Substitutions in a minibinder against a BadM/Rrf2 family transcriptional regulator

The target is a BadM/Rrf2 family transcriptional regulator from Eubacteriales incertae sedis, or possibly one domain of it.

Target sequence: MKITQETDYALRIVLFLSKAGIDNCIEAKTISESERIPFRFALKILRKLTKAGVIKAYRGINGGYALNKTPENITLKDVVEAIDGPICVNRCLYDAAYCNLNRTNTCTVHKALDNVRETLLRELESVNFKNLMEKE

Starting binder sequence: PSAREKVRIMKIIAKIFAEELKKNGDLSHAKIMEKMDKIEEMAAKLGLSKKENDEVMDEFADNL

Modelled complex:
């Protein structure tokens, strides 16, 4: 799995907002300047994070973006999935074919790959943004 | 008009909104959200899907 630039920027944005605090709204322009993320790219990322429920957009002159959950309730998995969608493997294509492909259910290779994917998911869930804030 | 033509029209509108903000130098949060809310409203009235609305919104952001 390769972390895209968009996902890297998203992680930095969520860390920045974690440090700002859940009660402080920050405008996209400020986020873009502070994190050195191109403005149009920051807007796209902020919209995705908002739609996923990781952050909330506040309207009006005093509006901006803030976390929608406390940092300890936001994980690396949450951000990765907000940007790239569910961590999906060839299993989606495999399930669409037919579950009685089944003769492959005796395939130890597929089970090993599923276990690796599950381990990756658990590792991504094990790191939250409170942890990341504290390890500056 | 077809779904594809509706998306194309909405992308043109999104580009016009983005150019208007840039021309006026007004990239404040409040003004950007106002334009995004208007795009969302228009897309909903045209019956655009969530994916189609995202395409239009990406066009808006790309032209800022």
């Amino acid at each position: 799995m390769k972390i895209t630039q968009e996902t890297d920027y998203a992680l930095r944005i969520v860390l920045f907002l974690s440090k700002a605090g859940i009660d402080n709204c920050i405008e996209a322009k400020t986020i873009s300047e502070s994190e050195r993320i191109p403005f149009r790219f920051a807007l796209k990322i902020l919209r995705k994070l908002t739609k996923a429920g990781v952050i909330k957009a506040y309207r009006g002159i005093n509006g901006g973006y803030a976390l929608n959950k406390t940092p300890e309730n936001i994980t690396l998995k949450d951000v990765v999935e907000a940007i790239d969608g569910p961590i999906c493997v060839n299993r989606c294509l495999y399930d669409a074919a037919y579950c009685n492909l089944n003769r492959t259910n005796t395939c130890t290779v597929h089970k090993a790959l599923d276990n690796v994917r599950e381990t990756l998911l658990r590792e991504l869930e094990s790191v939250n943004f409170k942890n990341l804030m504290e390890k500056e | 008009p077809s779904a594809r033509e509706k998306v194309r029209i909405m992308k043109i509108i999104a580009k016009i909104f983005a150019e208007e903000l840039k021309k006026n130098g007004d990239l404040s949060h409040a003004k950007i959200m106002e334009k995004m809310d208007k795009i969302e409203e228009m897309a909903a009235k045209l019956g655009l899907s969530k994916k189609e609305n995202d395409e239009v919104m990406d066009e808006f952001a790309d032209n800022l």

All structures and effects on binding described here are computed predictions, not laboratory measurements.

Round 1. The starting binder, the first working design, receives Leu27→Tyr and Asp37→Arg. Leu27, in a loop, grazes target Phe39, while Asp37, in helix 2, forms a salt bridge with target Arg59. The variant is a poorer predicted binder and is dropped. It has no reliable placement on the target. An arginine facing Arg59 would turn attraction into repulsion, although the tyrosine may also contribute.

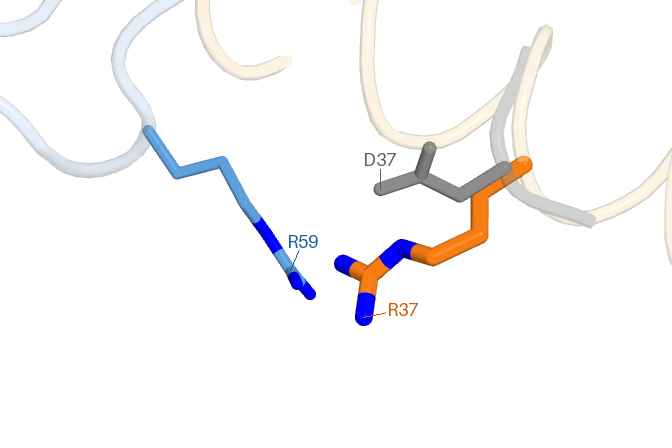
Asp37→Arg beside target Arg59, with the old side chain in gray, the new one in orange and target residues in blue. In every panel, a dashed line is a polar contact in that particular model; a bond that most other predictions lack is treated as absent in the text.

Round 2. Leu64→Tyr changes the binder's last residue, which lightly touches target Phe39 and Leu43. Predicted binding is about the same, and leucine stays. The tyrosine rests against target Phe39, Arg40 and Leu43. Binder His29 also gains a backbone hydrogen bond to target Glu27, and binder Ala61 reaches target Leu43. These added contacts bring no evident benefit.

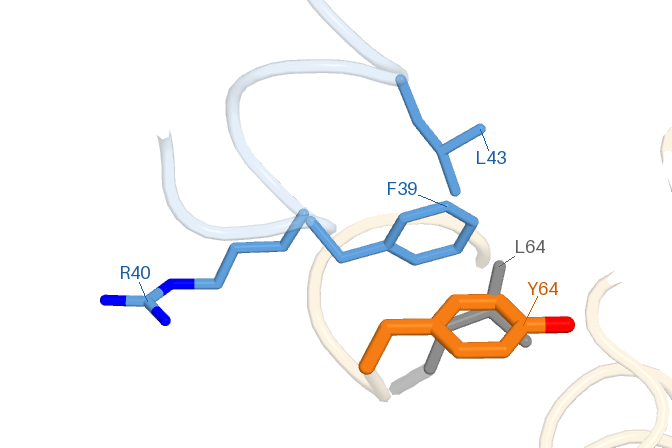
Leu64→Tyr with target Phe39, Arg40 and Leu43.

Round 3. Met33→Asn in helix 2 is paired with Asp62→Ala in helix 3. Met33 lies against target Arg59, and Asp62 forms a salt bridge with target Lys44. The pair is predicted to weaken binding greatly and is discarded. No dependable bound structure emerges. Asparagine is shorter and more polar than methionine, and alanine cannot pair with a lysine, so either loss could be responsible.

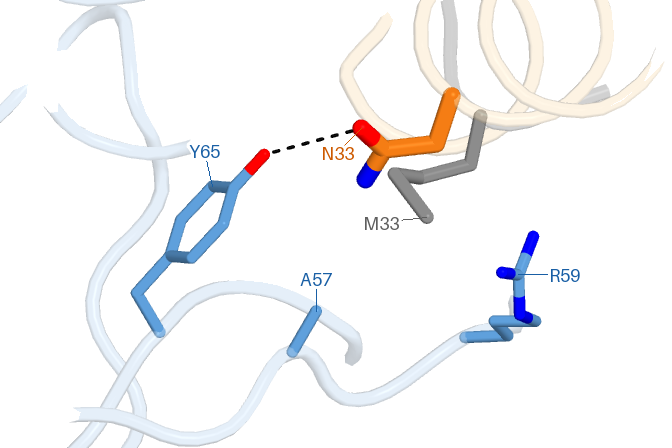
Met33→Asn with target Ala57, Arg59 and Tyr65.

Round 4. Asp37→Asn and Asp54→Ser each neutralize an acidic residue. Asp37 pairs with target Arg59, and Asp54, in helix 3, with target Arg47 and Lys51. The result is inferior by the score, so both aspartates remain. Its position on the target is uncertain. Both replacements can form hydrogen bonds, but probably miss the charge attraction that this basic surface offers.

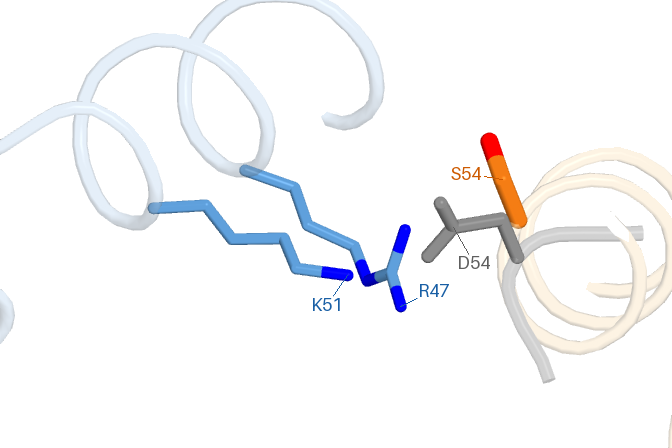
Asp54→Ser with target Arg47 and Lys51.

Round 5. Ile32→Phe enlarges a helix 2 residue that packs against target Phe39, and Asn53→Gln lengthens a helix 3 residue that just reaches target Arg47. This variant is expected to be a weaker binder and is set aside. The model cannot place it with confidence. A rigid ring may fit poorly in the isoleucine's space, but its effect cannot be separated from the glutamine's.

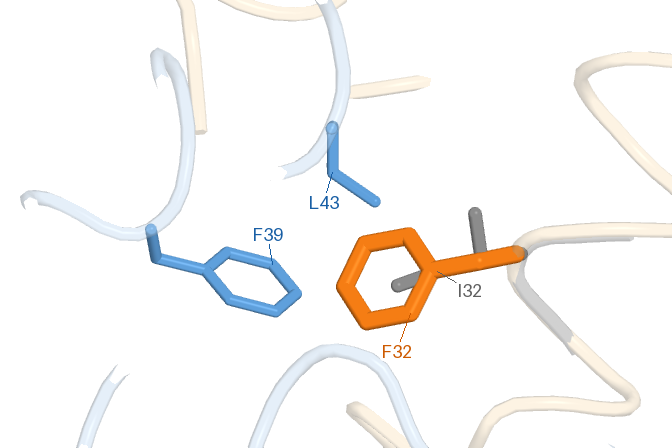
Ile32→Phe with target Phe39 and Leu43.

Round 6. Ala61→Val alters a helix 3 residue that sits against target Lys44. The variant is a much better predicted binder and becomes the working design. Valine keeps the Lys44 contact and extends to target Arg40 and Leu43. Elsewhere, binder Ala30 meets target Gly60, and binder Leu64 gains a backbone hydrogen bond to target Arg40. The branched side chain probably fills space that alanine leaves open between Leu43 and the nonpolar stems of the basic residues, seating the binder more snugly.

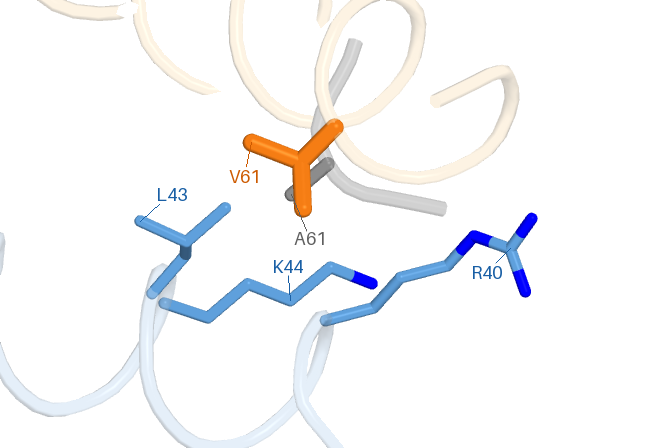
Ala61→Val with target Arg40, Leu43 and Lys44.

Round 7. Ile32→Val trims the side chain lying on target Phe39, and Asp37→Met replaces the salt-bridge partner of target Arg59. Together they are predicted to weaken binding, and neither is kept. Val32 touches target Leu43 instead of Phe39, Met37 lies along Arg59 without a charge pair, and binder Met33 shifts from Arg59 to target Tyr65. The rearranged packing apparently does not make up for the interactions lost.

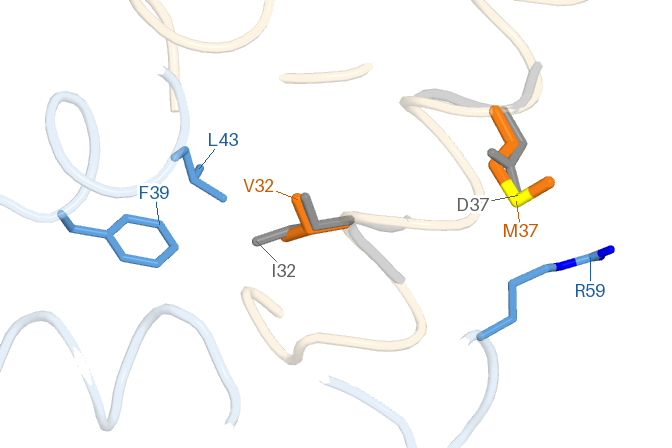
Ile32→Val and Asp37→Met with target Phe39, Leu43 and Arg59.

Round 8. His29→Tyr and Ala30→Glu change neighbors in helix 2. His29 nestles against target Glu27, Gly63, Gly64 and Tyr65 and hydrogen bonds to the backbone of target Tyr58 and Gly64; Ala30 touches target Gly60. The variant is far inferior by the score and is not retained. Yet Tyr29 keeps the histidine's contacts, and Glu30 adds a hydrogen bond to the Gly60 backbone, so the contacts do not explain the decline.

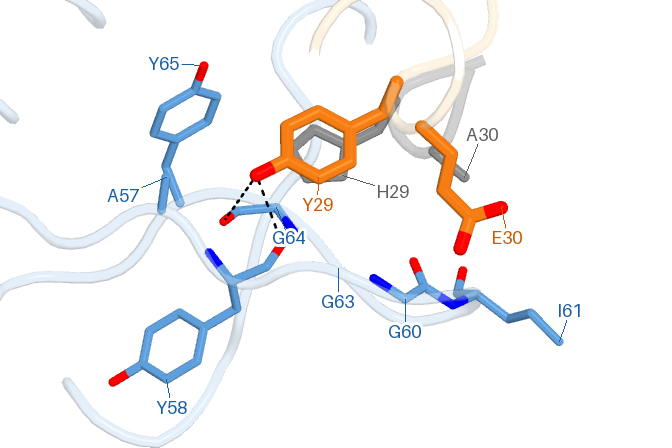
His29→Tyr and Ala30→Glu with target Tyr58, Gly60, Gly63, Gly64 and Tyr65.

Round 9. His29→Tyr, at the site around target Gly64, is now combined with Ala43→Ser, at a helix 2 position with no lasting target contact. A much weaker binder is expected, and the working design stands. Tyr29 preserves the hydrogen bonds and additionally packs against target Tyr58, Ser43 stays clear of the target, and binder Ala30 loses target Gly60. Suspicion falls on the tyrosine, shared with round 8, whose larger ring may strain a site shaped by target backbone.

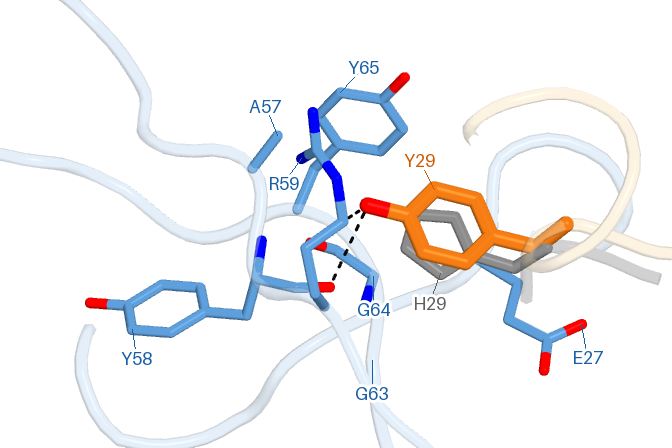
His29→Tyr with target Glu27, Tyr58, Gly63, Gly64 and Tyr65.

Round 10. Asp54→Leu alone puts a nonpolar side chain where aspartate bridges target Arg47 and Lys51. The variant is a poorer predicted binder, and aspartate is kept. Leucine loses the salt bridges and only brushes Arg47. With no other substitution present, this is good evidence that the position favors negative charge over hydrophobic bulk.

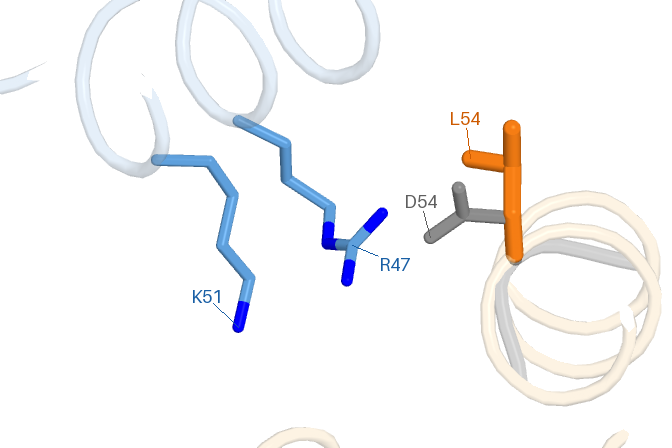
Asp54→Leu with target Arg47 and Lys51.

Round 11. His29→Tyr is joined by Met57→Leu. His29 bonds to the backbone of target Tyr58 and Gly64, while Met57, in helix 3, lies along target Arg47. The combination is predicted to weaken binding sharply and is dropped. It yields no trustworthy complex. Tyr29 has now accompanied a large decline with each of its partners, so the result says little about leucine at position 57.

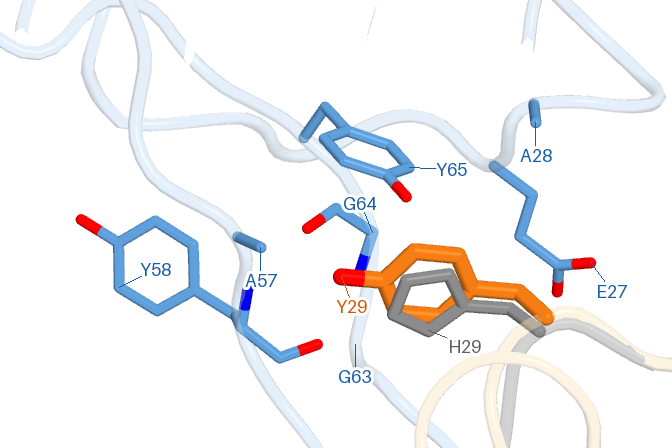
His29→Tyr, with the variant overlaid on the earlier design's pose, near target Glu27, Tyr58, Gly64 and Tyr65.

Round 12. His29→Asn and Asp37→Asn place amides at the positions that engage the target backbone around Gly64 and the side chain of target Arg59. This design is a far poorer predicted binder and is not pursued. Asn29 retains only its contact with target Glu27, losing the hydrogen bonds, and Asn37 touches Arg59 without a salt bridge. Binder Met33 gains target Ala57, while binder Ala30 leaves target Gly60. Asparagine seems too small to stand in for histidine, and the lost charge pair may add to the cost.

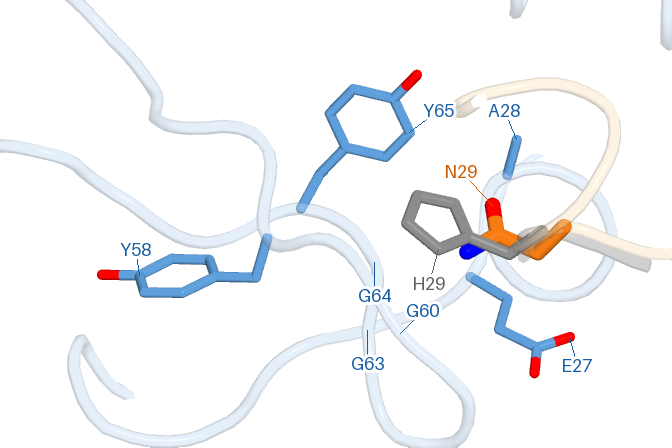
His29→Asn with target Glu27, Tyr58, Gly63, Gly64 and Tyr65.

Round 13. Leu64→Phe changes the terminal residue, which in the working design makes a backbone hydrogen bond to target Arg40. The variant is inferior by the score, so leucine remains. The ring packs against target Phe39, Arg40 and Leu43, but the hydrogen bond disappears. Binder Leu27, His29 and Asp58 gain interactions with target Phe39, Glu27 and Arg47, respectively, while binder Ala30, Glu40 and Val61 lose theirs with target Gly60, Arg47 and Arg40. The ring may compete with Val61 for the same patch, which could explain why tyrosine is tolerated alongside the smaller Ala61 in round 2.

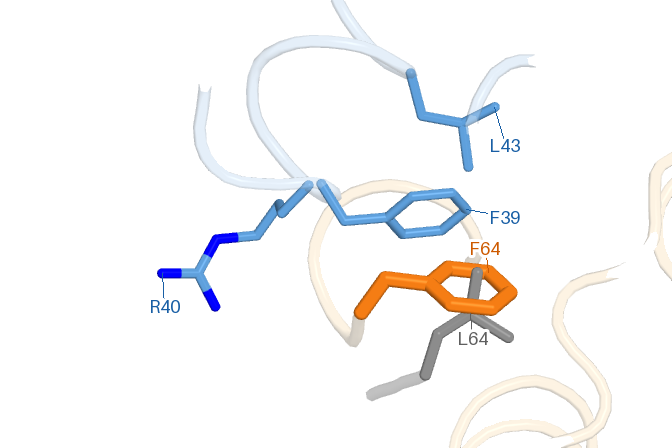
Leu64→Phe with target Phe39, Arg40 and Leu43.

Round 14. Met57→Asp and Asp62→Tyr both lie in helix 3. Met57 rests on target Arg47, and Asp62 has a salt bridge to target Lys44 and a backbone hydrogen bond to target Arg40. The variant is expected to be a far weaker binder and is discarded. No convincing binding arrangement is found. Lost methionine packing, the lost charge pair with Lys44, or both could account for this.

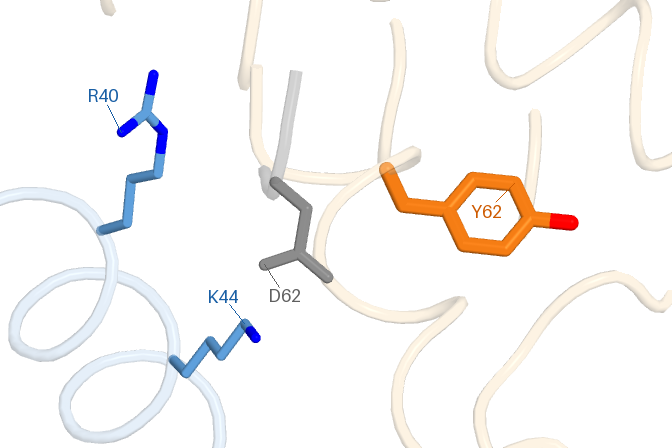
Asp62→Tyr, with the variant overlaid on the earlier design's pose, near target Arg40 and Lys44.

Round 15. Asp54→Tyr removes the acid that pairs with target Arg47 and Lys51, while Met57→Glu introduces one at the position packed against Arg47. The outcome is a much poorer predicted binder, and neither substitution is adopted. The bound geometry is again unreliable. Moving the negative charge one helical turn apparently fails to replace the original combination of aspartate and methionine.

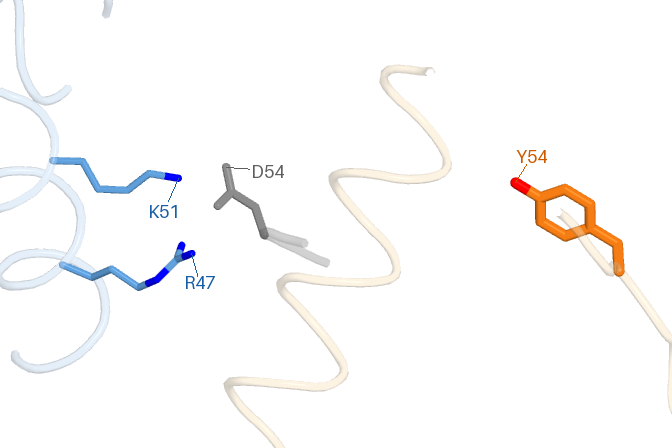
Asp54→Tyr, with the variant overlaid on the earlier design's pose, near target Arg47 and Lys51.

Round 16. Ala30→Glu is combined with Met36→Gln in helix 2. Ala30 touches target Gly60, and Met36 has no persistent target contact. The pair is predicted to strengthen binding, and both enter the working design. Glu30 stays against Gly60, while Gln36 lightly reaches target Arg47 and Tyr65. Added negative charge near a basic surface or a more polar interface edge could help, but neither substitution is isolated. The result also points to Tyr29 as the likelier liability in round 8.

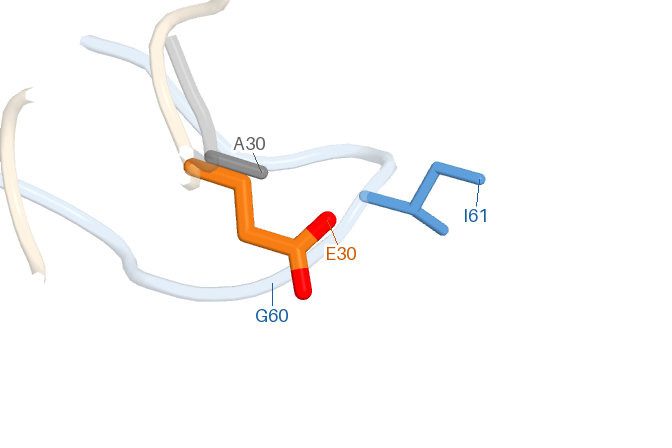
Ala30→Glu with target Gly60 and Ile61.

Round 17. Ile16→Lys in helix 1 and Glu59→Tyr in helix 3 change binder residues that have no steady contact with the target. The variant is superior by the score and becomes the working design. Neither new side chain engages the target, so the contacts leave the gain unexplained. An effect on the binder's own fold is possible.

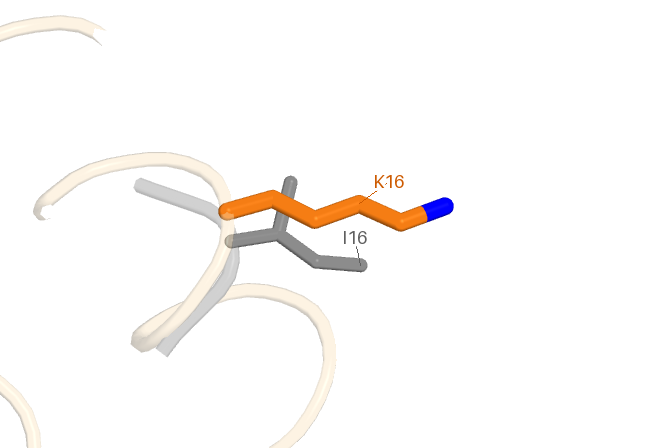
Ile16→Lys, with no target residue near enough to be drawn.

Round 18. Ile32→Asp changes the residue packed against target Phe39 and Leu43, and Asp37→Gln the one paired with target Arg59. The variant is expected to be a much weaker binder and is dropped. It cannot be positioned confidently on the target. Burying a charge against a hydrophobic patch is usually costly, and glutamine cannot sustain the salt bridge, so both may contribute.

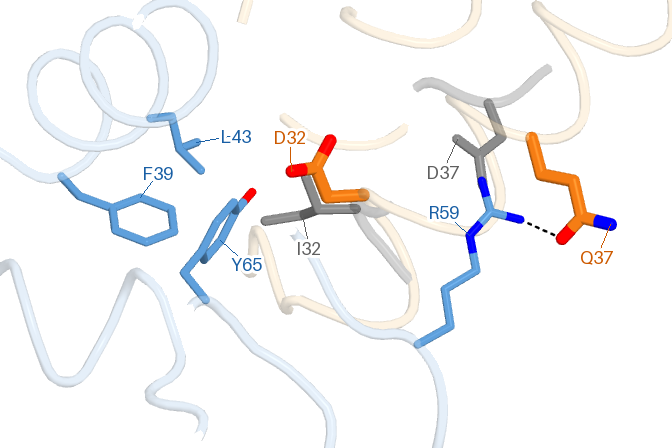
Ile32→Asp and Asp37→Gln with target Phe39, Leu43, Arg59 and Tyr65.

The best design overall is that of round 17, carrying Ile16→Lys, Ala30→Glu, Met36→Gln, Glu59→Tyr and Ala61→Val. It is a far better predicted binder than the start, and its interface is modelled with confidence.

Final binder sequence: PSAREKVRIMKIIAKKFAEELKKNGDLSHEKIMEKQDKIEEMAAKLGLSKKENDEVMDYFVDNL

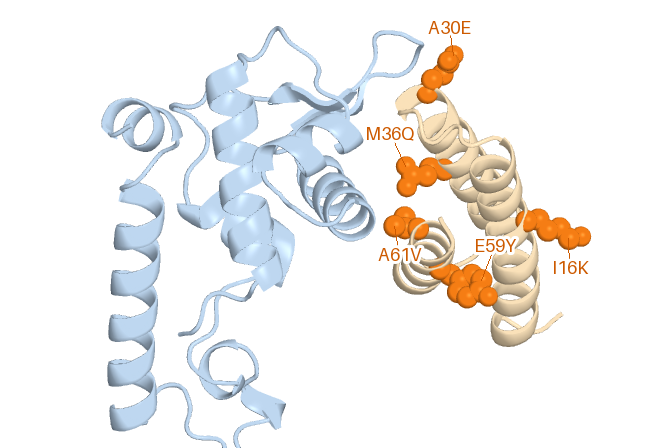
The final complex, with the target in pale blue, the binder in pale orange and side chains that differ from the start as orange spheres.

The predictions favor a binder that combines compact hydrophobic packing with acidic side chains facing the target's basic residues. Valine at binder position 61, against target Arg40, Leu43 and Lys44, gives the clearest gain. Nearby, binder Ile32 covers target Phe39 and Leu43, and binder Leu64 makes a backbone hydrogen bond to Arg40. The charge pairs are binder Asp37 with target Arg59, Glu40 with Arg47, Asp54 with Arg47 and Lys51, and Asp62 with Lys44; only Asp54 is tested alone. Binder Met33 and Met57 supply flexible nonpolar packing against target Arg59 and Arg47, respectively. Histidine appears to suit binder position 29, where it bonds to the backbone of target Tyr58 and Gly64, with binder Glu30 alongside on target Gly60 and Ile61.

The predictions disfavor removing the interface aspartates and placing phenylalanine at position 64 alongside Val61. On the evidence of paired substitutions, they also argue against tyrosine or asparagine at 29, a larger, smaller or charged residue at 32, and replacing the methionines at 33 and 57. Aromatic rings that merely add contacts bring no predicted benefit at this interface.